Engineer: What is the target?

Analyst: A sugar-phosphate nucleotidyltransferase from Brachyspira, possibly just one domain. The site combines helices and neighbouring loops, with acidic, basic and aromatic side chains. All structures and effects on binding here come from computation, not experiment.

Engineer: The target sequence is: MENNKNKSIRKLKTSSSIVKNYEYFTPSEAVYPIAELLKKYNINNILEPCDTNNNSNITKVLKEYNFNVYTSYIKENNYILNMPIQTNVFVVTNPPYSIKDDFIEKSIYLIEKNIINGFAFLLPTMALHGVKRHKFFNKLNNLGFSIKTLIFDKRVEFTSFENIKSLNKPWFDVAWFVFIKEKEVSNEVSFVKLQKKEKDNFEHLLV

The starting nanobody, numbered sequentially along its chain, is: QVQLVESGGGLVQPGRSLRLSCAASGYTGTIKYMAWYRQAPGKQRELVASIGLLGVTNYADSVKGRFTISRDNGKNTVYLQMNSLKPEDTAVYYCNVPGKGYWGQGTQVTVSS

Folding the sequences together gives this model.
């Protein structure tokens, strides 16, 4: 009998399996900071390209904030490129980490073609490092896009797709990497609070 | 079933203040995003102010600097402090949870000398 906890921990610990995100759901409490940031920028149309049947917590929270959310599914080839050509959408997702650079590169291409107006990815914070990442960051700055990094005060805990308990102690921290058009480029780090899980409200259902 | 109840409307002279309240009941948990809309006679309903769970606010240009939205997360209550009221602020003000489609019945604000 396989323990789903052990399976999820093994996937987190190896470099190739750690970057597969379709087995890990983004917790709702991690989404509030990006939702509130995008409202401040008057962004209303969102694409979540890694969502199956509107089940993603990213989609759920963004709909609670009254965004227009379009979704697509990771199994569809080139799903980020399946957006309507003339759409004015901002991309928000927790992409597969094994191909995160492909997602960034495709997003830059879509920006250059005026198909999308920016993107935000939930990525391991260590993705700030690396020659290839810095080439992408410099390219985006040259296109007039600021890079905003939203850093949580606590480690984000993920829940696997197989409905096992939280991994309690993921081996990496994540941050929102936000690429947004501004009149003057200003790369910023912001510190945000990770909200409590919805479990704290369970007692209201018992009354 | 969620119910939104607005209060605090009334008739006031230009330059005066009012404070609107909206209490939500029947909602499980903390409401994430709450807003005030208004509708003047013969006009479309328009967003006045909104506030997120983390306290980030947004305002219509016509009310910036005069109105302040705030919330009490423990009570699922949102407030609108309206200062320096003008005749063009005359409208029915609605509390709204936009992502859920819940609306209050509205409270009338009339600014007239």
């Amino acid at each position: 009998m396989e323990n789903n906890k052990n399976k999820s921990i093994r996937k987190l610990k190896t470099s190739s399996s750690i970057v597969k995100n379709y087995e890990y759901f983004t917790p709702s409490e991690a989404v509030y900071p990006i939702a509130e940031l995008l409202k401040k920028y008057n962004i209303n149309n969102i694409l979540e390209p890694c969502d199956t049947n509107n089940n993603s917590n990213i989609t759920k929270v963004l709909k609670e904030y009254n965004f227009n959310v379009y979704t697509s599914y990771i199994k569809e080839n080139n799903y980020i490129l399946n957006m309507p050509i003339q759409t004015n959408v901002f991309v928000v997702t927790n992409p597969p980490y094994s191909i995160k650079d492909d997602f960034i590169e495709k997003s830059i291409y879509l920006i250059e073609k005026n198909i999308i107006n920016g993107f935000a990815f939930l990525l391991p914070t260590m993705a700030l490092h690396g020659v290839k990442r810095h080439k992408f960051f410099n390219k985006l700055n040259n296109l007039g896009f600021s890079i905003k990094t939203l850093i949580f005060d606590k480690r984000v805990e993920f829940t696997s797709f197989e409905n096992i308990k939280s991994l309690n102690k993921p081996w990496f921290d994540v941050a929102w990497f936000v690429f947004i058009k501004e009149k003057e480029v200003s790369n910023e780090v912001s510190f945000v609070k990770l909200q409590k899980k919805e479990k704290d409200n369970f007692e209201h259902l018992l009354v | 079933q969620v119910q939104l109840v607005e209060s605090g409307g009334g008739l006031v002279q230009p330059g005066r203040s009012l404070r609107l309240s909206c209490a939500a009941s029947g909602y499980t948990g903390t409401i994430k995003y709450m807003a005030w809309y208004r509708q003047a006679p013969g006009k479309q309903r328009e967003l006045v102010a909104s506030i997120g769970l983390l306290g980030v606010t947004n305002y219509a240009d016509s009310v910036k600097g005069r109105f302040t939205i705030s919330r009490d997360n423990g009570k699922n209550t949102v407030y609108l402090q309206m200062n320096s009221l003008k005749p063009e602020d005359t409208a029915v003000y609605y509390c709204n949870v936009p992502g859920k489609g819940y609306w209050g019945q509205g409270t009338q604000v009339t600014v007239s000398s």

Summarise the predicted binding consequence of changing binder Asn58 to His and Pro98 to Val.

Analyst: Greatly reduced binding. In CDR2, residue 58 goes from grazing target Lys39 and Lys40 to grazing Asn42. In CDR3, valine rests against target Asn66 as proline does. These small changes don't explain the loss, and neither substitution can be singled out.

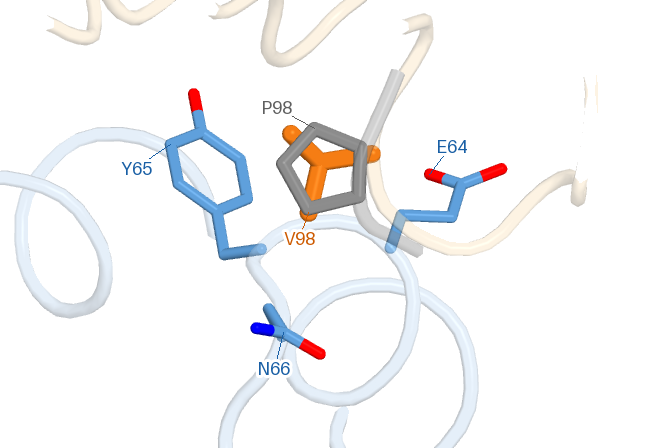
Pro98 to Val near target Glu64, Tyr65 and Asn66, with the old side chain gray, the new one orange and target residues blue. These views use one predicted model apiece and draw its polar contacts as dashes; the discussion ignores those that don't recur across predictions.

Engineer: Does Leu53 to Ile, in CDR2, make the binder less effective?

Analyst: No, it is predicted to be more effective, and becomes the incumbent. Both residues pack against target Tyr32 and make a backbone hydrogen bond with Glu36, though isoleucine loses the one with Tyr65. Its branching near the backbone may suit the loop, but the contacts don't account for the gain.

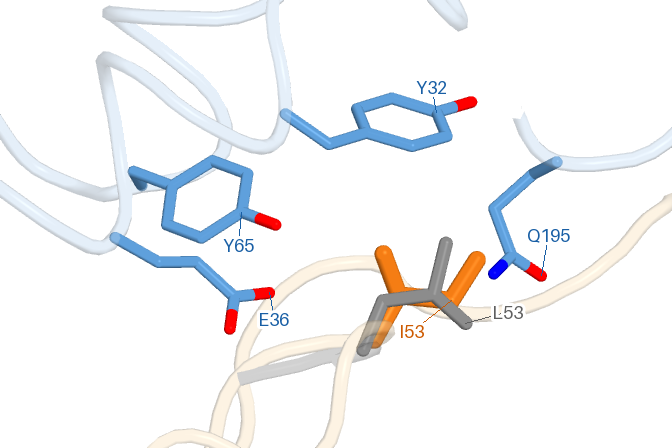
Leu53 to Ile beside target Tyr32, Glu36, Tyr65 and Gln195.

Engineer: Would it bind better or worse after Leu54 to Tyr, next door?

Analyst: Worse, according to the prediction. Leucine lies against target Tyr32, Pro33, Glu36 and Gln195. Tyrosine keeps these contacts and reaches Lys193, hydrogen bonding to its backbone. However, binder Thr30 and Thr57 lose hydrogen bonds with target Glu198 and Lys40, respectively, which may outweigh that.

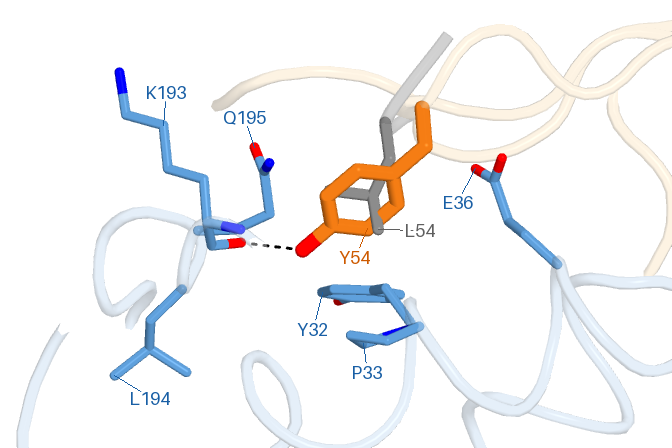
Leu54 to Tyr among target Tyr32, Pro33, Glu36, Lys193, Leu194 and Gln195.

Engineer: What is the expected consequence of Gly52 to Asn with Pro98 to Thr?

Analyst: Much weaker binding, with no reliable pose. In the incumbent, Gly52 of CDR2 skims target Glu36 and Tyr65, while Pro98 meets Asn66. A side chain at 52 might crowd the interface, but either substitution could be responsible.

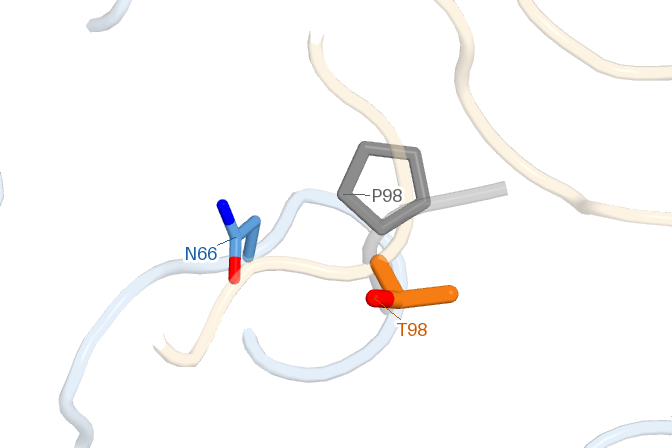
Pro98 to Thr with target Asn66.

Engineer: Does Leu54 to Arg weaken binding?

Analyst: Yes, severely in the prediction, and the binder cannot be placed with confidence. Leucine's nonpolar contact with target Tyr32 and Pro33 seems hard to replace with a charged group, even with acidic Glu36 nearby.

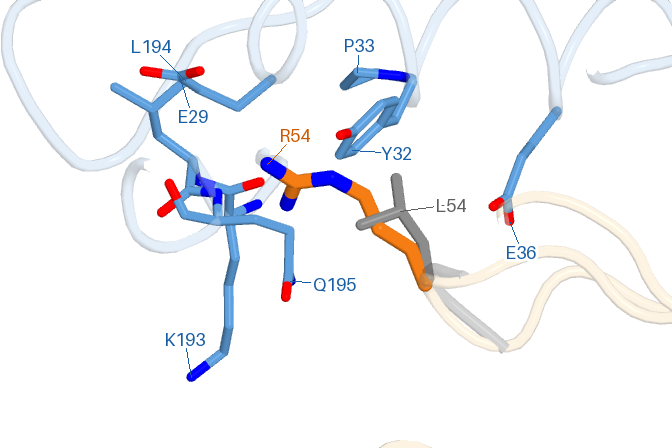
Leu54 to Arg, overlaid on the earlier pose, near target Glu29, Tyr32, Pro33, Glu36, Lys193 and Gln195.

Engineer: Better or worse after Asn58 to Asp?

Analyst: Worse, as modelled. Asparagine brushes target Lys39 and Lys40, and aspartate brushes Lys39 and Asn42. The negative charge finds no salt bridge, and such faint contacts leave the decline unexplained.

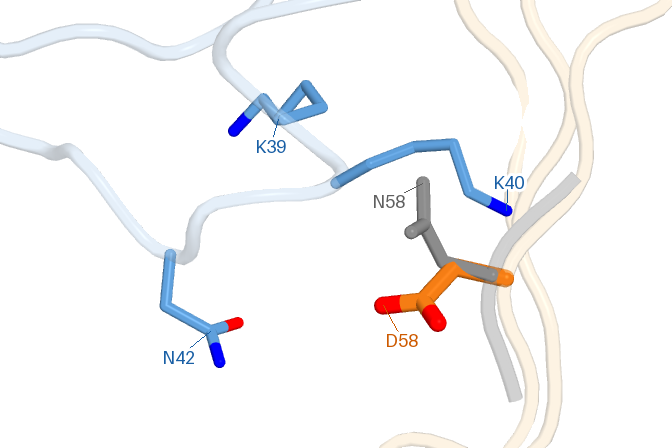
Asn58 to Asp near target Lys39, Lys40 and Asn42.

Engineer: Summarise the prediction for Ile53 to Arg.

Analyst: Reduced binding. Arginine keeps isoleucine's contacts with target Tyr32 and Glu36, restores the backbone bond with Tyr65 and forms a salt bridge with Glu198. Binder Lys32 also pairs with target Glu64. The contacts look favorable, so the cost may lie in confining a flexible, charged side chain.

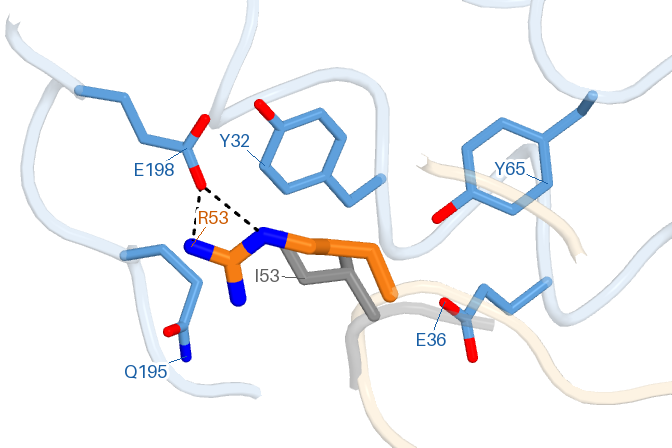
Ile53 to Arg among target Tyr32, Glu36, Tyr65, Gln195 and Glu198.

Engineer: Is the binder less effective with Gly52 to Lys and Ile53 to Leu?

Analyst: Yes, far less by computation. It adopts another pose, trading these residues' contacts around target Glu36 for a Lys52 salt bridge with target Glu105 and Leu53 packing against target Ile99. Leucine fits the original site in the starting design, so lysine is the likelier cause.

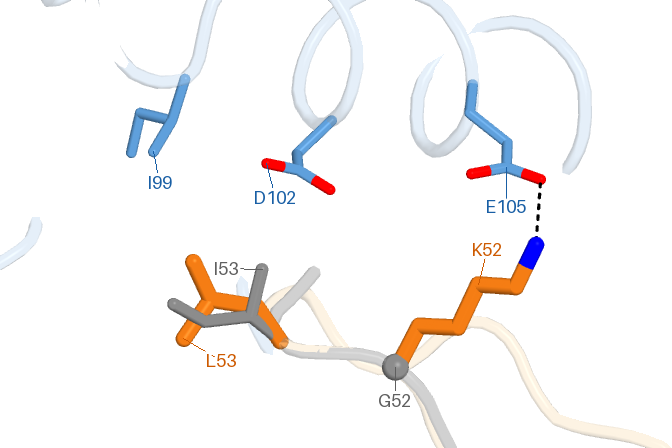
Ile53 to Leu and Gly52 to Lys, with the old binder overlaid on the new pose, near target Ile99, Asp102 and Glu105.

Engineer: Would Leu54 to Asp bind better or worse?

Analyst: Far worse, the prediction suggests, with no dependable pose. Aspartate offers little to replace leucine's packing on target Tyr32 and Pro33, and Glu36 could repel it.

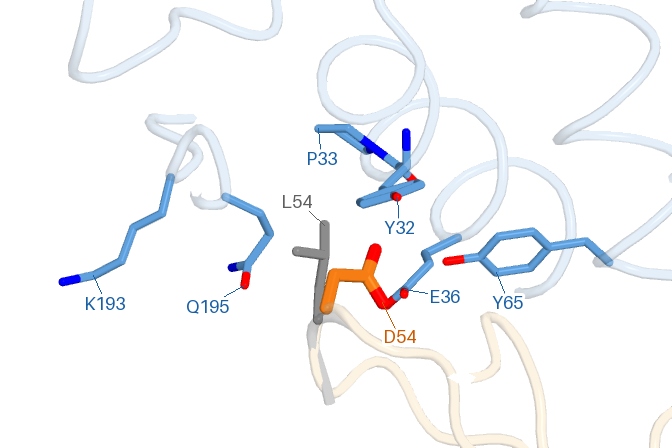
Leu54 to Asp, overlaid on the earlier pose, near target Tyr32, Pro33, Glu36, Tyr65, Lys193 and Gln195.

Engineer: And the consequence of Leu54 to Lys?

Analyst: Sharply reduced predicted binding, again without a trustworthy pose. Charges of both signs fare badly here, suggesting that the target patch around Tyr32 and Pro33 needs a largely nonpolar partner.

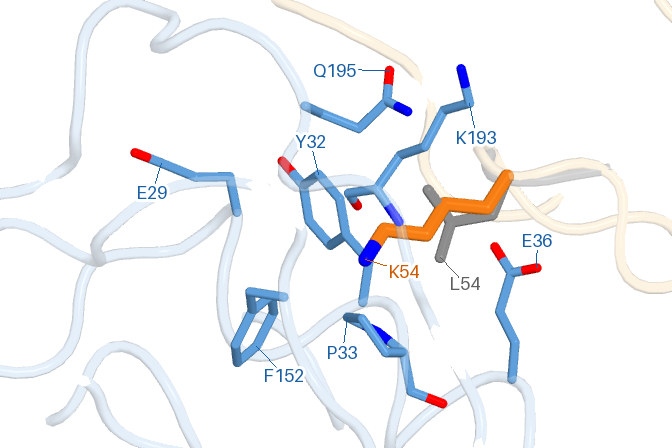
Leu54 to Lys, overlaid on the earlier pose, near target Glu29, Tyr32, Pro33, Glu36, Lys193 and Gln195.

Engineer: Does Leu54 to Tyr with Pro98 to Gly make it less effective?

Analyst: No, more effective as modelled, and both substitutions enter the incumbent. Tyr54 again reaches the backbone of target Lys193, and now hydrogen bonds to Gln195. Residue 98 leaves target Asn66 and lightly touches Lys63, Glu64 and Phe202. Binder Tyr37, in the framework, bonds to Asn66, and binder Lys32 gains contacts with target Tyr65 and Gln195. The Thr30 and Thr57 bonds are again lost, as is Ile53's packing on target Tyr32.

Since Tyr54 alone does worse, glycine makes the difference in this pairing, perhaps by letting CDR3 relax. Glycine without Tyr54 is untested.

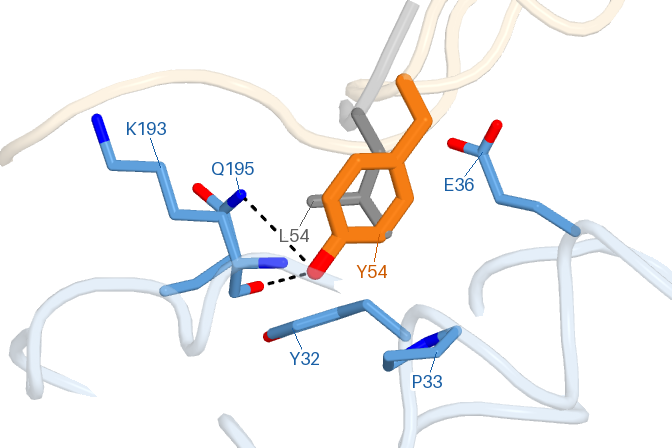
Leu54 to Tyr against target Tyr32, Pro33, Glu36, Lys193 and Gln195.

Engineer: Better or worse after Tyr54 to Phe and Gly98 to Arg?

Analyst: Much worse, by prediction. Phenylalanine keeps the ring packing but, lacking the hydroxyl, loses the hydrogen bonds to target Lys193 and Gln195. Arg98 presses against target Glu64 without a salt bridge, and binder Tyr33 leaves target Lys39. Either the missing hydroxyl or the added bulk could matter.

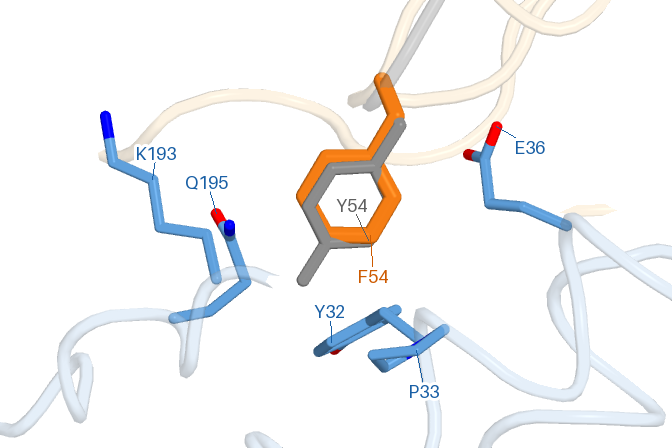
Tyr54 to Phe against target Tyr32, Pro33, Glu36, Lys193 and Gln195.

Engineer: Summarise the effect of Lys32 to Arg, in CDR1.

Analyst: Lower predicted binding. Lysine packs against target Tyr32, Tyr65 and Gln195, makes a backbone bond with Tyr65 and pairs with Glu198. Arginine hydrogen bonds to Tyr32 and pairs with Glu64 instead, giving up Tyr65, Gln195 and Glu198. The charge is unchanged, so lysine's slimmer shape probably fits better.

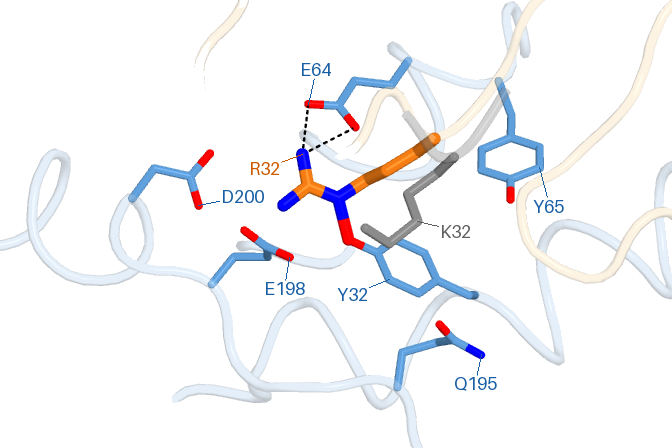
Lys32 to Arg among target Tyr32, Glu64, Tyr65, Gln195, Glu198 and Asp200.

Engineer: Does Tyr27 to Leu, also in CDR1, impair binding?

Analyst: No, predicted binding improves, and this variant becomes the incumbent. Tyrosine lies against target Asn201 and Phe202, leucine against Asn201 alone. Binder Gly98 gains a backbone hydrogen bond with target His204, so the smaller residue may let CDR3 settle closer.

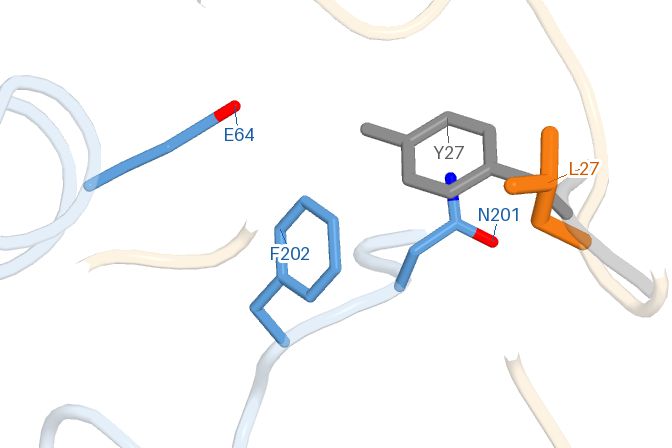
Tyr27 to Leu near target Glu64, Asn201 and Phe202.

Engineer: Would Thr30 to Lys, in the same loop, be better or worse?

Analyst: Considerably worse, as computed. Threonine makes a backbone hydrogen bond with target Glu198 in the incumbent, whereas lysine holds no lasting contact despite its complementary charge. Binder Leu27 loses target Asn201 and binder Lys32 loses Tyr65. Despite gains at binder Ile53 and Gly99, CDR1 appears to be unseated.

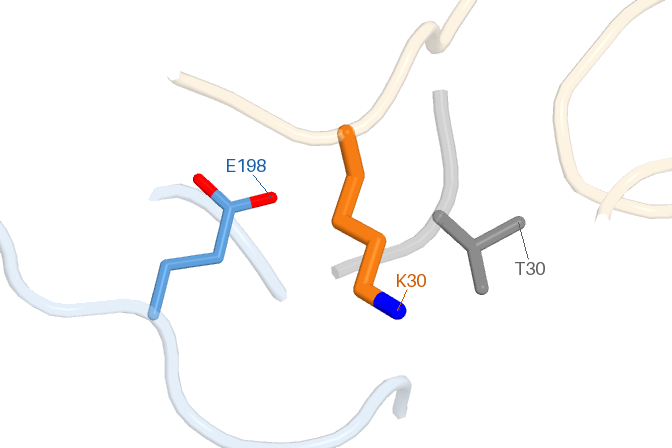
Thr30 to Lys near target Glu198.

Engineer: What is the consequence of Leu27 to Thr with Val56 to Gln?

Analyst: Predicted binding is essentially unaltered, so the incumbent stays. Residue 27 now only grazes target Asn201, while binder Thr28 gains a hydrogen bond to it. In CDR2, glutamine keeps valine's contacts with target Glu36 and Lys40 and adds Lys39. Both positions may be tolerant, or the effects may cancel.

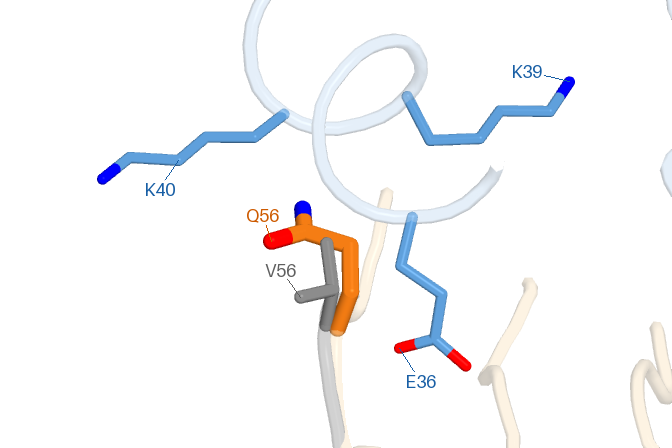
Val56 to Gln beside target Glu36, Lys39 and Lys40.

Engineer: Does Asn96 to Tyr, in CDR3, make the binder less effective?

Analyst: Yes, much less in the model. Asparagine has no consistent target contact, whereas tyrosine hydrogen bonds to the backbone of target Lys63 and Glu64 and packs against Asn66. But the pose shifts: binder Leu27 and Thr28 lose target Asn201, and binder Lys32 loses its bond with Tyr65. The ring may pry CDR1 out of position.

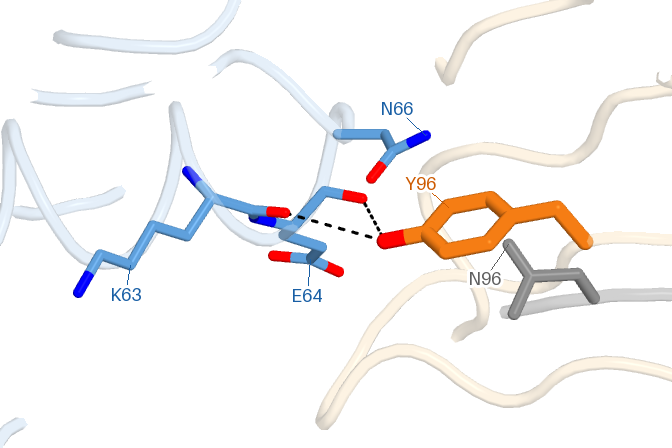
Asn96 to Tyr near target Lys63, Glu64 and Asn66.

Engineer: Which design is best overall?

Analyst: The one carrying Leu27, Ile53, Tyr54 and Gly98, predicted to bind far better than the start, with a confidently modelled interface: QVQLVESGGGLVQPGRSLRLSCAASGLTGTIKYMAWYRQAPGKQRELVASIGIYGVTNYADSVKGRFTISRDNGKNTVYLQMNSLKPEDTAVYYCNVGGKGYWGQGTQVTVSS

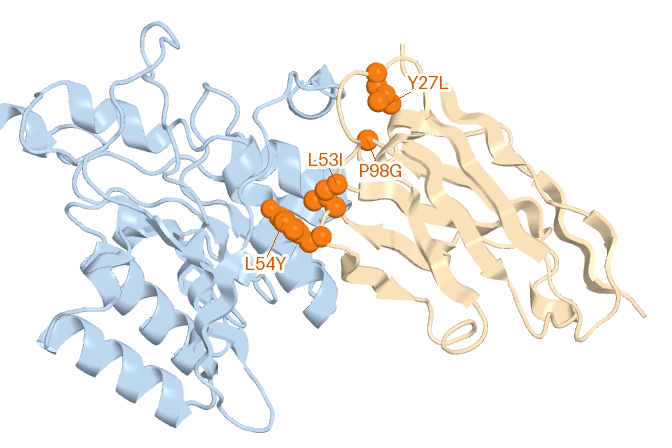
The final complex, with the target pale blue, the binder pale orange and side chains that differ from the start as orange spheres.

Engineer: So what does this target want from a binder?

Analyst: The predictions favor a CDR2 whose backbone bonds to target Glu36, with isoleucine at 53 and an uncharged, largely nonpolar residue at 54 covering target Tyr32 and Pro33. Tyrosine there also reaches Lys193, but pays off only alongside Gly98.

In CDR1, they favor leucine over tyrosine at 27, threonine at 30, and lysine at 32, lying against the target's tyrosines and pairing with Glu198. Binder Tyr33 and Tyr37 meet target Tyr65 and Asn66, respectively, while CDR3 lies along Glu64, Phe202 and His204.

They argue against charge at 54, arginine at 32 or 53, lysine at 30, aspartate at 58, a large ring at 96 and, less certainly, replacing Gly52. Extra contacts are a poor guide here, especially when they displace those holding the loops in place.